The target is Immunity protein 35 domain-containing protein, from Streptosporangiaceae; the sequence used here may be one domain of it.

Target sequence: MTLDTRYLDERLAYLGGQLRRIDQAIAALSLLAIARRVRTVRPEAVTVGLAWSKDGDCLIPDGYYTADGRRIGYSADGACLDEDLWRSDSWETRLDATLGPYCAELTEINQEVWGAVTDDTDPESGMLLDGATRLKIDEVLAGGEPVLRLTERIMIAWRRWRARTASTSESGH
Starting binder, a 63-residue minibinder: MSDENREEIEENMIALAAAAKALFKELKKAKKNGGDEEELEEMVEMLLFMIKFLDKFIKLLKE

Folding the sequences together gives this model.
């Protein structure tokens, strides 16, 4: 009885830690997926807007912007200039749908990585609550040093832990 | 790797991670409720396998 409780508690702590590590790795990979997909569809885009969903539980795409900060398809004062954007299957609607699953994975992103690739540089605010955050496509694609190196360090630590745990589990043979 | 293959791996990885988190929540609930010991162990074993596959997906996407 007592032995079973301690065993299960230790396994739960291990599993929880692994899932948190995996969430952070998926978030970092999702940043790369977002940057690659936007670069492919709209190579003139320099940043991707990210805003909280209506329910506030995940990020969603909120516009694609050129270097001068202009939203692609709109005038400087916000008038829609691109008639395709009125269509339900516009390029923007399709790109938003493609990015949605990746944006939803960013909630668990490492904050140092986030600060390196967005305009959200205030550590106390975390992900912005009051407005859209701009993801900097070139910083992500250049592998802004923290994005790639943090992911690699996490995977190295996971592989070392897996090897020790798997060897222990298989030793009963 | 083609863009279509990469997207498919990413979709599977995200779906598997969501499933693993859901099973972990069920495991914690079952433990609190005094669930059957063998059933709890089966959930632990399933989560270990799901994590193993998630690591394989992550490895593939780094190439």
């Amino acid at each position: 009885m007592t032995l079973d409780t301690r065993y299960l508690d230790e396994r739960l702590a291990y599993l929880g830690g692994q899932l948190r590590r995996i969430d952070q790795a998926i978030a970092a990979l999702s940043l790369l997926a977002i940057a690659r997909r936007v670069r492919t569809v709209r190579p003139e885009a320099v940043t991707v807007g990210l805003a909280w969903s209506k329910d506030g539980d995940c990020l969603i795409p909120d516009g694609y912007y050129t270097a001068d900060g202009r939203r692609i398809g709109y005038s400087a004062d916000g008038a829609c200039l691109d008639e395709d954007l009125w269509r339900s299957d516009s390029w923007e609607t399709r790109l938003d749908a493609t990015l949605g699953p990746y944006c939803a994975e960013l909630t668990e992103i490492n904050q140092e990585v986030w600060g390196a690739v967005t305009d959200d540089t205030d550590p106390e605010s975390g992900m912005l609550l009051d407005g859209a955050t701009r993801l900097k496509i070139d910083e992500v694609l250049a592998g802004g040093e923290p994005v790639l190196r943090l992911t690699e360090r996490i995977m190295i630590a996971w592989r070392r832990w897996r090897a020790r745990t798997a060897s222990t589990s298989e030793s009963g043979h | 790797m083609s863009d279509e293959n990469r997207e498919e791996i990413e979709e599977n990885m995200i779906a598997l991670a969501a499933a693993a988190k859901a099973l972990f929540k069920e495991l914690k609930k079952a433990k609190k409720n005094g669930g059957d010991e063998e059933e709890l162990e089966e959930m632990v074993e399933m989560l270990l396998f799901m994590i193993k596959f998630l690591d394989k997906f992550i490895k593939l996407l780094k190439e």

Every structure here is a computed model, and every effect reported comes from an interface score given by a structure prediction model, so nothing below has been measured.

The first candidate takes the starting design as the current lead and makes one edit, L47→F on helix 2. It is predicted to be very harmful, and the lead stays as it was. L47 sits against the target's L15. With F47, the model no longer settles on a confident placement of the binder. Probably the bulkier aromatic ring is a poor fit where leucine was accommodated.

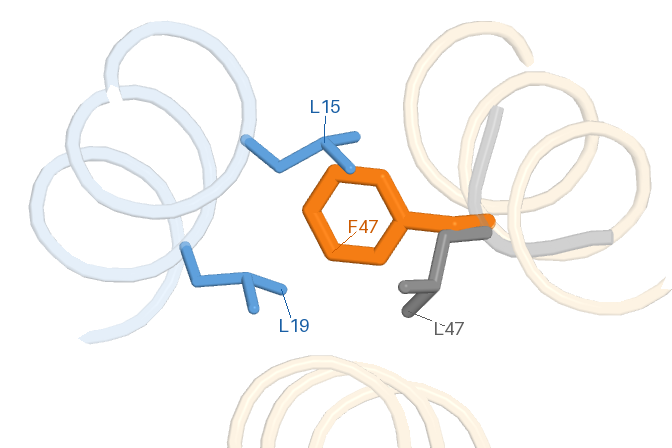
L47→F laid onto the earlier design's pose, with the old side chain in gray, the new one in orange and the target's L15 and L19 in blue. Throughout, dashed lines are the polar contacts of just the one model drawn; the text counts only contacts that most of the models share.

Next comes L27→F, on helix 1. This edit is expected to enhance affinity, and the candidate becomes the current lead. L27 packs against the target's L12, and F27 keeps that contact. Nearby, the binder's K28 now also rests on L12 and its K31 on the target's D9. A larger hydrophobic side chain plausibly suits this greasy spot.

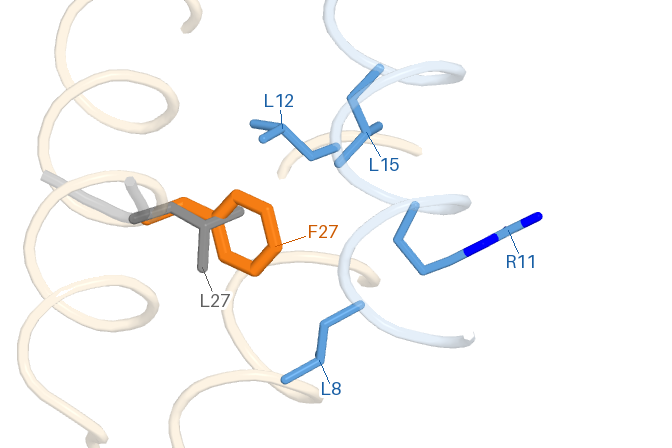
L27→F beside the target's L8, R11, L12 and L15.

R6→Q, near the start of helix 1, is tried on that lead. It ranks lower, so R6 is kept. R6 lies close to the target's R36, an arrangement of like charges, and Q6 hardly meets R36 at all. Charge alone would suggest relief, so it doesn't explain the result. The binder also shifts in its modelled pose, and its V44 loses its packing on the target's L15, which may be part of the cost.

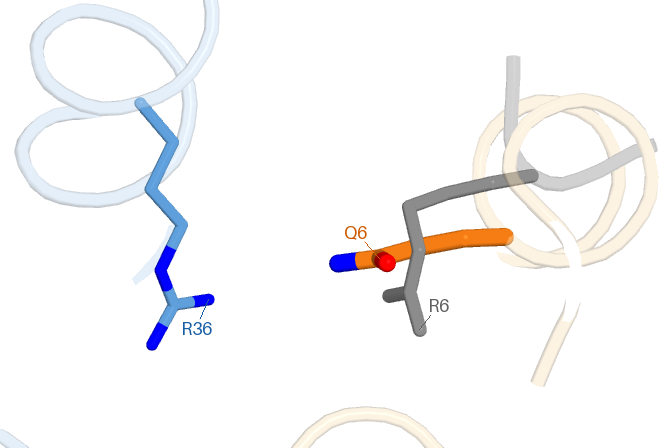
R6→Q beside the target's R36.

Then F24→I/D55→L, one edit on each helix. Computed binding goes down, and the lead is unchanged. F24 had covered the target's L12, L15, G16 and L19; I24 reaches only L12. D55 gives up its salt bridge with the target's R21, and L55 packs on I22 instead. The pose shifts too: the binder's E11 picks up R37 and Y102 of the target, while E7 loses R37 and E10 loses its hydrogen bond to Y102. The smaller side chain at 24 may leave part of the surface uncovered, but the two edits can't be separated here.

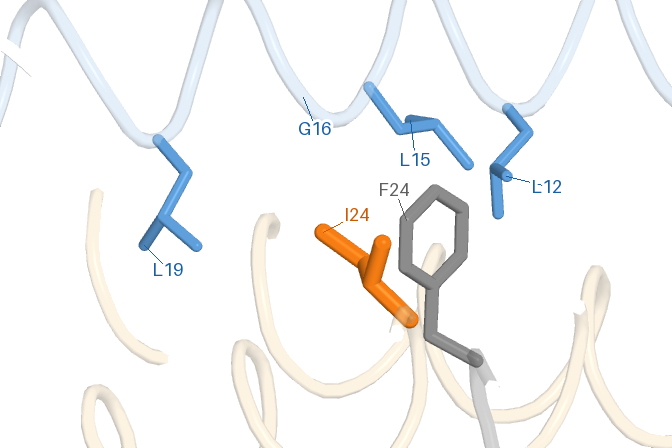
F24→I beside the target's L12, L15, G16 and L19.

The candidate after that is E7→Q/L47→K. It is predicted to be very harmful, and neither edit is carried forward. E7 forms a salt bridge with the target's R37, and L47 packs on L15. With both changed, no trustworthy placement of the binder remains. A charged lysine facing a leucine is a likely problem, though this candidate alone can't say how much each edit contributes.

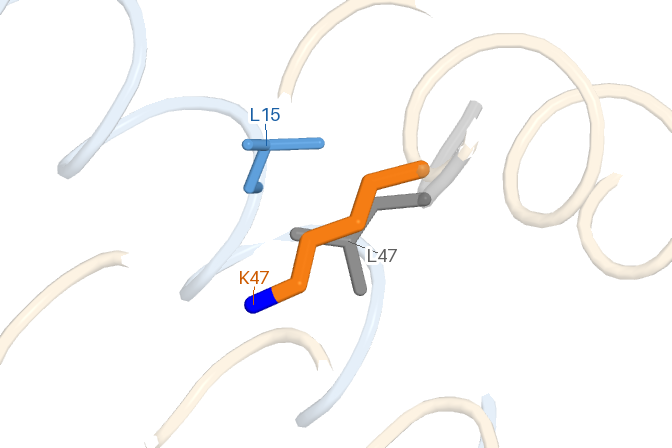
L47→K laid onto the earlier design's pose, beside the target's L15.

F24→W/L54→M goes back to position 24 and adds an edit on helix 2. The pair ranks far lower than the current lead, which stays. On paper the local contacts look good: W24 still packs on the target's L12, L15, G16 and L19 and adds a hydrogen bond to the backbone of L12, while M54 stays on I22 as L54 did. The losses are elsewhere, as the pose shifts: the binder's K31 leaves L12, E41 loses a hydrogen bond to the target's Y7, and I58 leaves I22. Tryptophan's extra bulk may be what displaces the binder, but that is a guess.

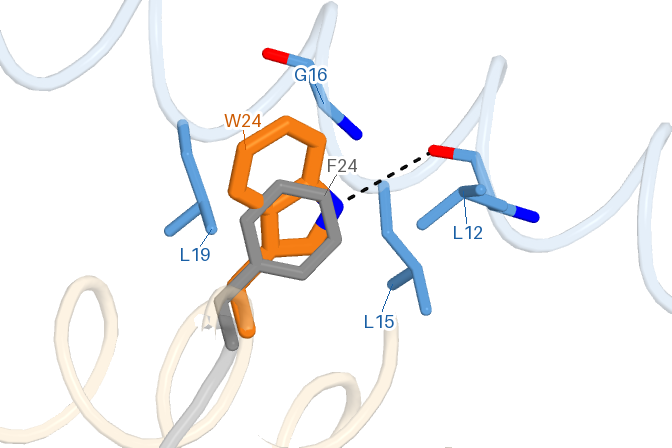
F24→W beside the target's L12, L15, G16 and L19.

With F24→L/L48→I, both edits swap one hydrophobic residue for another. Computed binding goes down by a large margin, and the lead holds. L24 keeps only the target's L19 out of F24's four contacts. L48 had packed on Y14 and L15 of the target; I48 makes only faint contact with R11 and L15. The binder shifts, and its K31 comes off D9. Lost hydrophobic cover at both positions is a reasonable explanation, with no way to divide the blame.

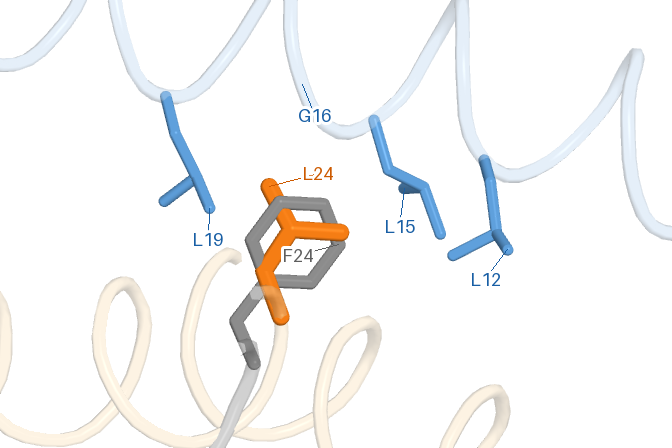
F24→L beside the target's L12, L15, G16 and L19.

E10→D/L40→Y is next. It is expected to reduce affinity severely, so E10 and L40 both remain. E10 hydrogen-bonds to the target's Y102 and packs against it, while L40 only grazes L8. The changed binder has no confident placement. Aspartate keeps the charge but is shorter, so it may not reach Y102 as well; the much larger tyrosine at 40 could equally be responsible.

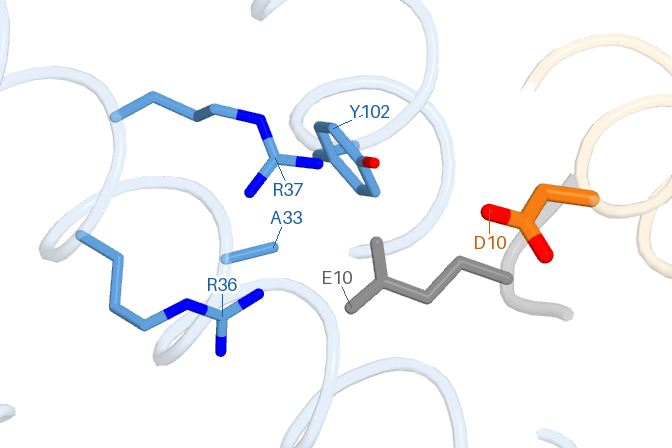
E10→D laid onto the earlier design's pose, beside the target's A33, R36, R37 and Y102.

I58→L, on helix 2, is a single edit between two side chains of the same size. It is predicted to be harmful, and the lead keeps its isoleucine. I58 packs on the target's I22, A25 and L29, whereas L58 holds on to A25 alone. The binder's M13 also loses L29, and V44 loses L15. Since size and polarity barely change, the shape of the side chain probably matters here.

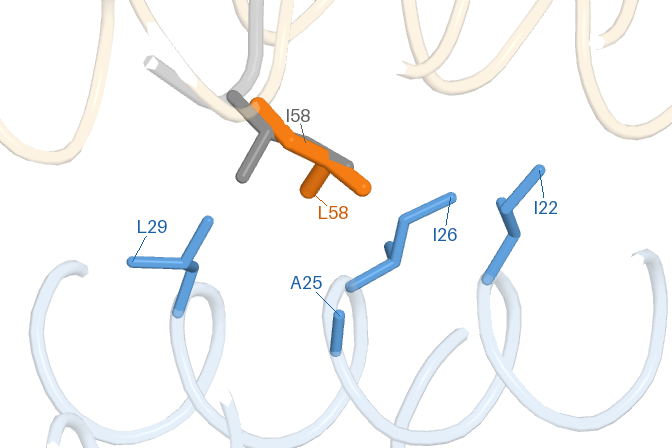
I58→L beside the target's I22, A25, I26 and L29.

E7→Q/L40→T revisits two positions in a new combination. The pair is predicted to be harmless, ranking level with the lead, which is kept. Q7 swaps the salt bridge with the target's R37 for a hydrogen bond to the same residue, and T40 grazes L8 much as L40 did. The binder's F27 gains contact with R11 and L15. Keeping a polar partner for R37 may be enough. This also makes L47→K the likelier culprit in the earlier pairing with E7→Q.

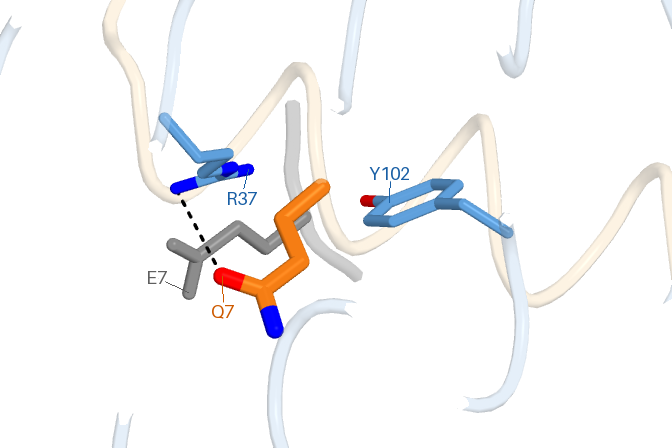
E7→Q beside the target's R37 and Y102.

D55→W stands alone on helix 2. Its computed effect is close to nil, and the lead keeps D55. The salt bridge with the target's R21 goes, but W55 hydrogen-bonds to Q18 and packs on R21 and I22. The binder's F27 gains L15 while its V44 loses it. The new contacts plausibly make up for the lost charge pair.

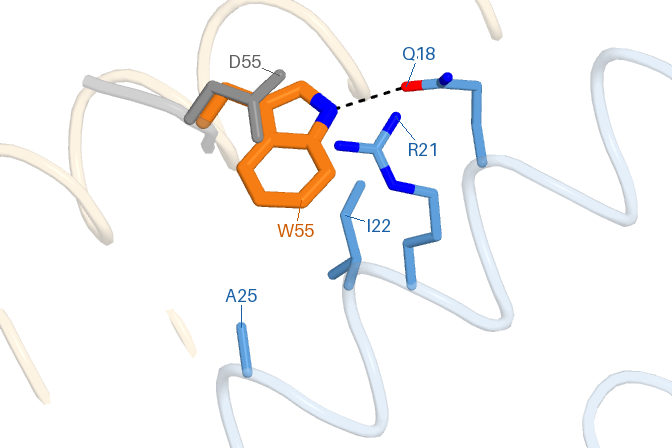
D55→W beside the target's Q18, R21, I22 and A25.

I14→F/K21→R puts two edits on helix 1. The candidate ranks higher and becomes the current lead. I14 had packed on the target's Y102 and E105; F14 keeps both and adds I26 and P101. K21 had paired with D23; R21 pairs with D23 and E105 and also packs on E112. Around them, the binder's K25 forms a salt bridge with E112, and I58 reaches I26. A bigger hydrophobic group and a positive charge among acids both make sense, but the gain belongs to the pair.

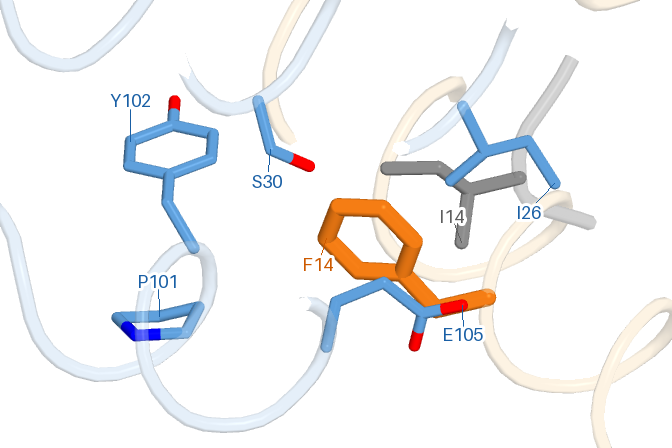
I14→F beside the target's I26, S30, P101, Y102 and E105.

On the new lead, F24→Y/D55→R is tried. Predicted affinity hardly moves, so the lead isn't replaced. Y24 keeps all four of F24's contacts, on the target's L12, L15, G16 and L19, and adds a hydrogen bond to the backbone of L12. R55 trades the salt bridge with the target's R21 for a hydrogen bond to Q18. Tyrosine is close to phenylalanine in size and still aromatic, which may be why it is tolerated.

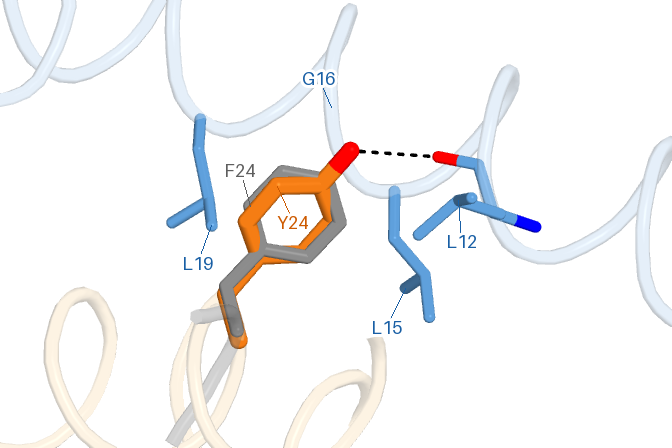
F24→Y beside the target's L12, L15, G16 and L19.

R21→D changes the binder's own R21, the arginine brought in with F14. It is predicted to be very harmful, and the arginine stays. R21 forms salt bridges with the target's D23 and E105 and packs on E112. Replace it with an acid and the confident pose is gone. This is a single edit, and the likely reason is simple: a negative charge now faces a cluster of negative charges.

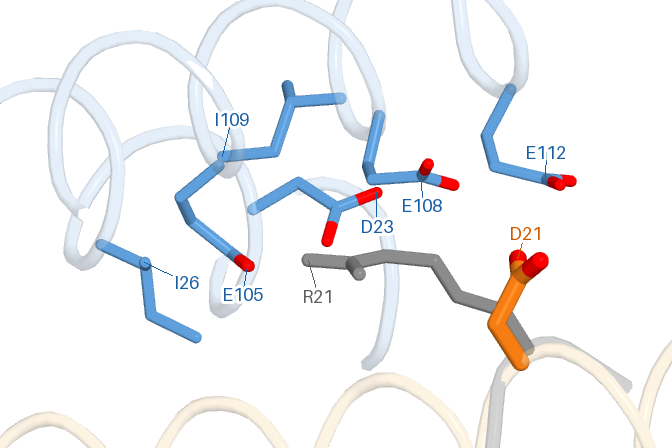
R21→D laid onto the earlier design's pose, beside the target's D23, I26, E105, E108, I109 and E112.

E37→D, at the start of helix 2, shortens an acid. Computed binding stays about where it was, and the lead is unchanged. E37 packs on the target's L3; D37 does too, and adds a hydrogen bond to the backbone of L3. That extra bond brings no visible benefit, and the contacts don't say why.

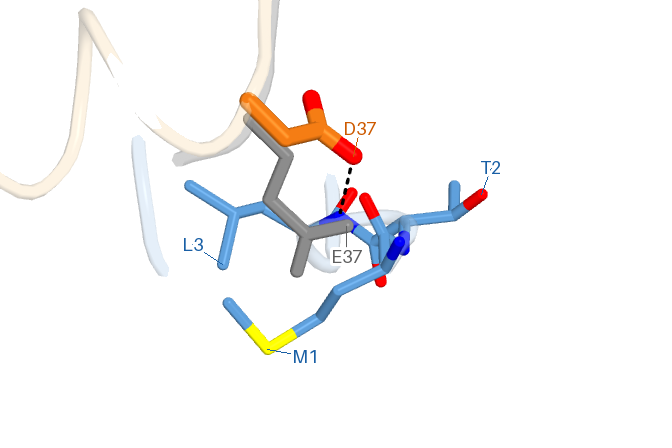
E37→D beside the target's M1, T2 and L3.

V44→I, also on helix 2, is expected to leave affinity much the same, so valine remains. Both side chains pack on the target's R11 and L15. The one recorded loss is the binder's L40 coming off L8. The added bulk seems to find nothing new to touch.

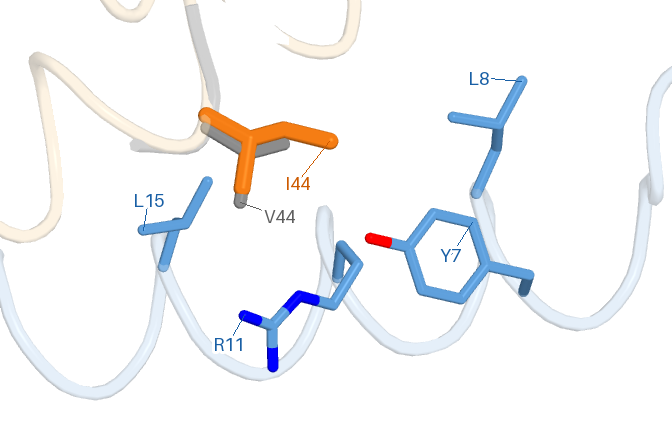
V44→I beside the target's Y7, L8, R11 and L15.

F27→G/L47→R alters both helices. It ranks far lower, and the lead stays. F27 packs on the target's L12 and L15, and L47 on L15. With both replaced, the model finds no confident placement. Glycine removes a hydrophobic side chain and arginine puts a charge against a leucine; either could do damage, and the pair doesn't show which does more.

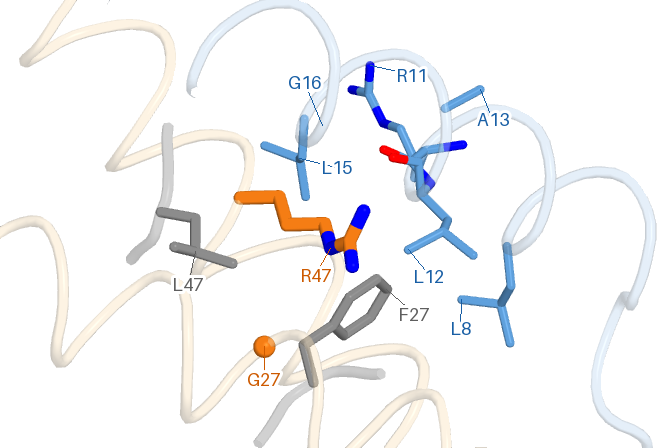
L47→R and F27→G laid onto the earlier design's pose, beside the target's L8, R11, L12, A13, L15 and G16.

K28→V, on helix 1, is predicted to be harmless but no improvement, and K28 is kept. K28 packs along the target's L12, which V28 only just reaches, perhaps because it is shorter. The binder's E37 moves from L3 to D4, bringing two acids close together. Neither change registers in the ranking.

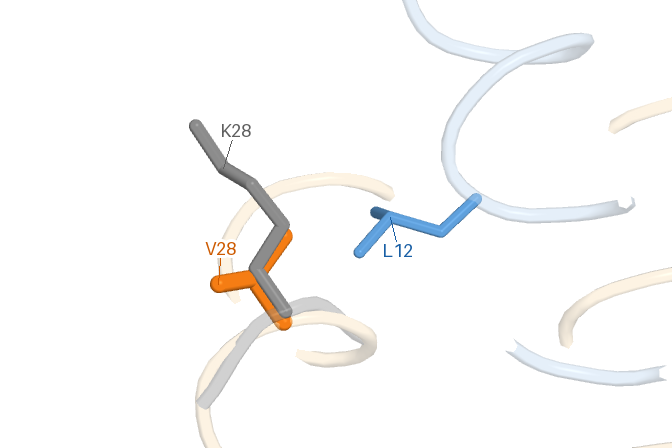
K28→V beside the target's L12.

A20→V, on helix 1, likewise makes no real difference to predicted affinity, and the lead keeps alanine. A20 brushes the target's L19, and so does V20. The binder's I51 loses its packing on Q18 and L19, yet the ranking holds, which the contacts don't explain.

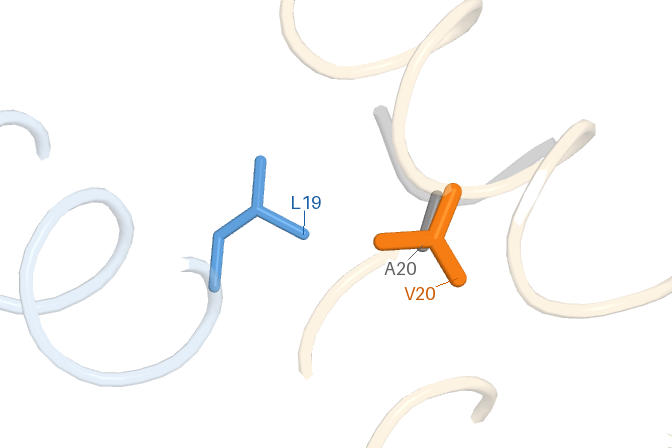
A20→V beside the target's L19.

The overall best is therefore the lead carrying F14, R21 and F27, predicted to bind better than the starting design.

Final binder: MSDENREEIEENMFALAAAARALFKEFKKAKKNGGDEEELEEMVEMLLFMIKFLDKFIKLLKE

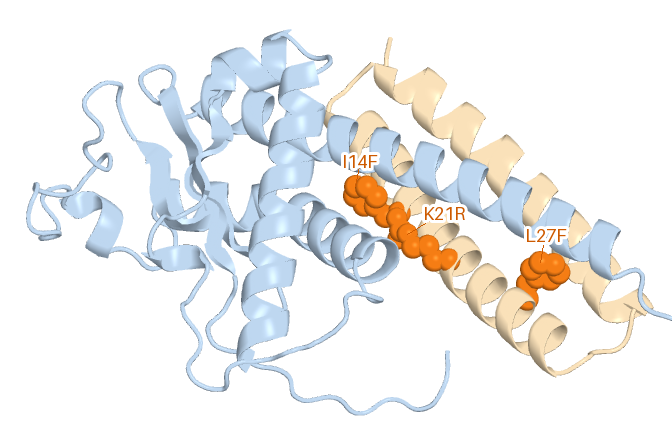
The whole final complex, with the target in pale blue, the binder in pale orange and the side chains that differ from the start as orange spheres.

What does this target want from a binder? The predictions favor a hydrophobic core on both helices. Position 47 calls for leucine against the target's L15: phenylalanine alone ranks far lower, and lysine and arginine do so in pairs. Position 24 favors a phenylalanine-sized aromatic over L12, L15, G16 and L19. Tyrosine holds level, while isoleucine, leucine and tryptophan all rank lower, though each was tested with a second edit. Phenylalanine at 27 is favored over leucine, and isoleucine at 58 over leucine. Phenylalanine at 14 comes with the second gain, but shares the credit with R21.

Charge should complement the target. Near its D23, E105 and E112, the binder's position 21 needs a positive side chain, and an acid there is the clearest thing to avoid. Facing the target's R37 and Y102, E7 and E10 are good choices; glutamine at 7 looks tolerable, while aspartate at 10 is doubtful, having been tested only alongside L40→Y. R6 is worth keeping despite its closeness to R36.

Positions 20, 28, 37, 44 and 55 look more forgiving, at least for the edits tried. One caution applies throughout: a new contact doesn't guarantee a better prediction, as W24 shows, so check whether the rest of the binder stays in place.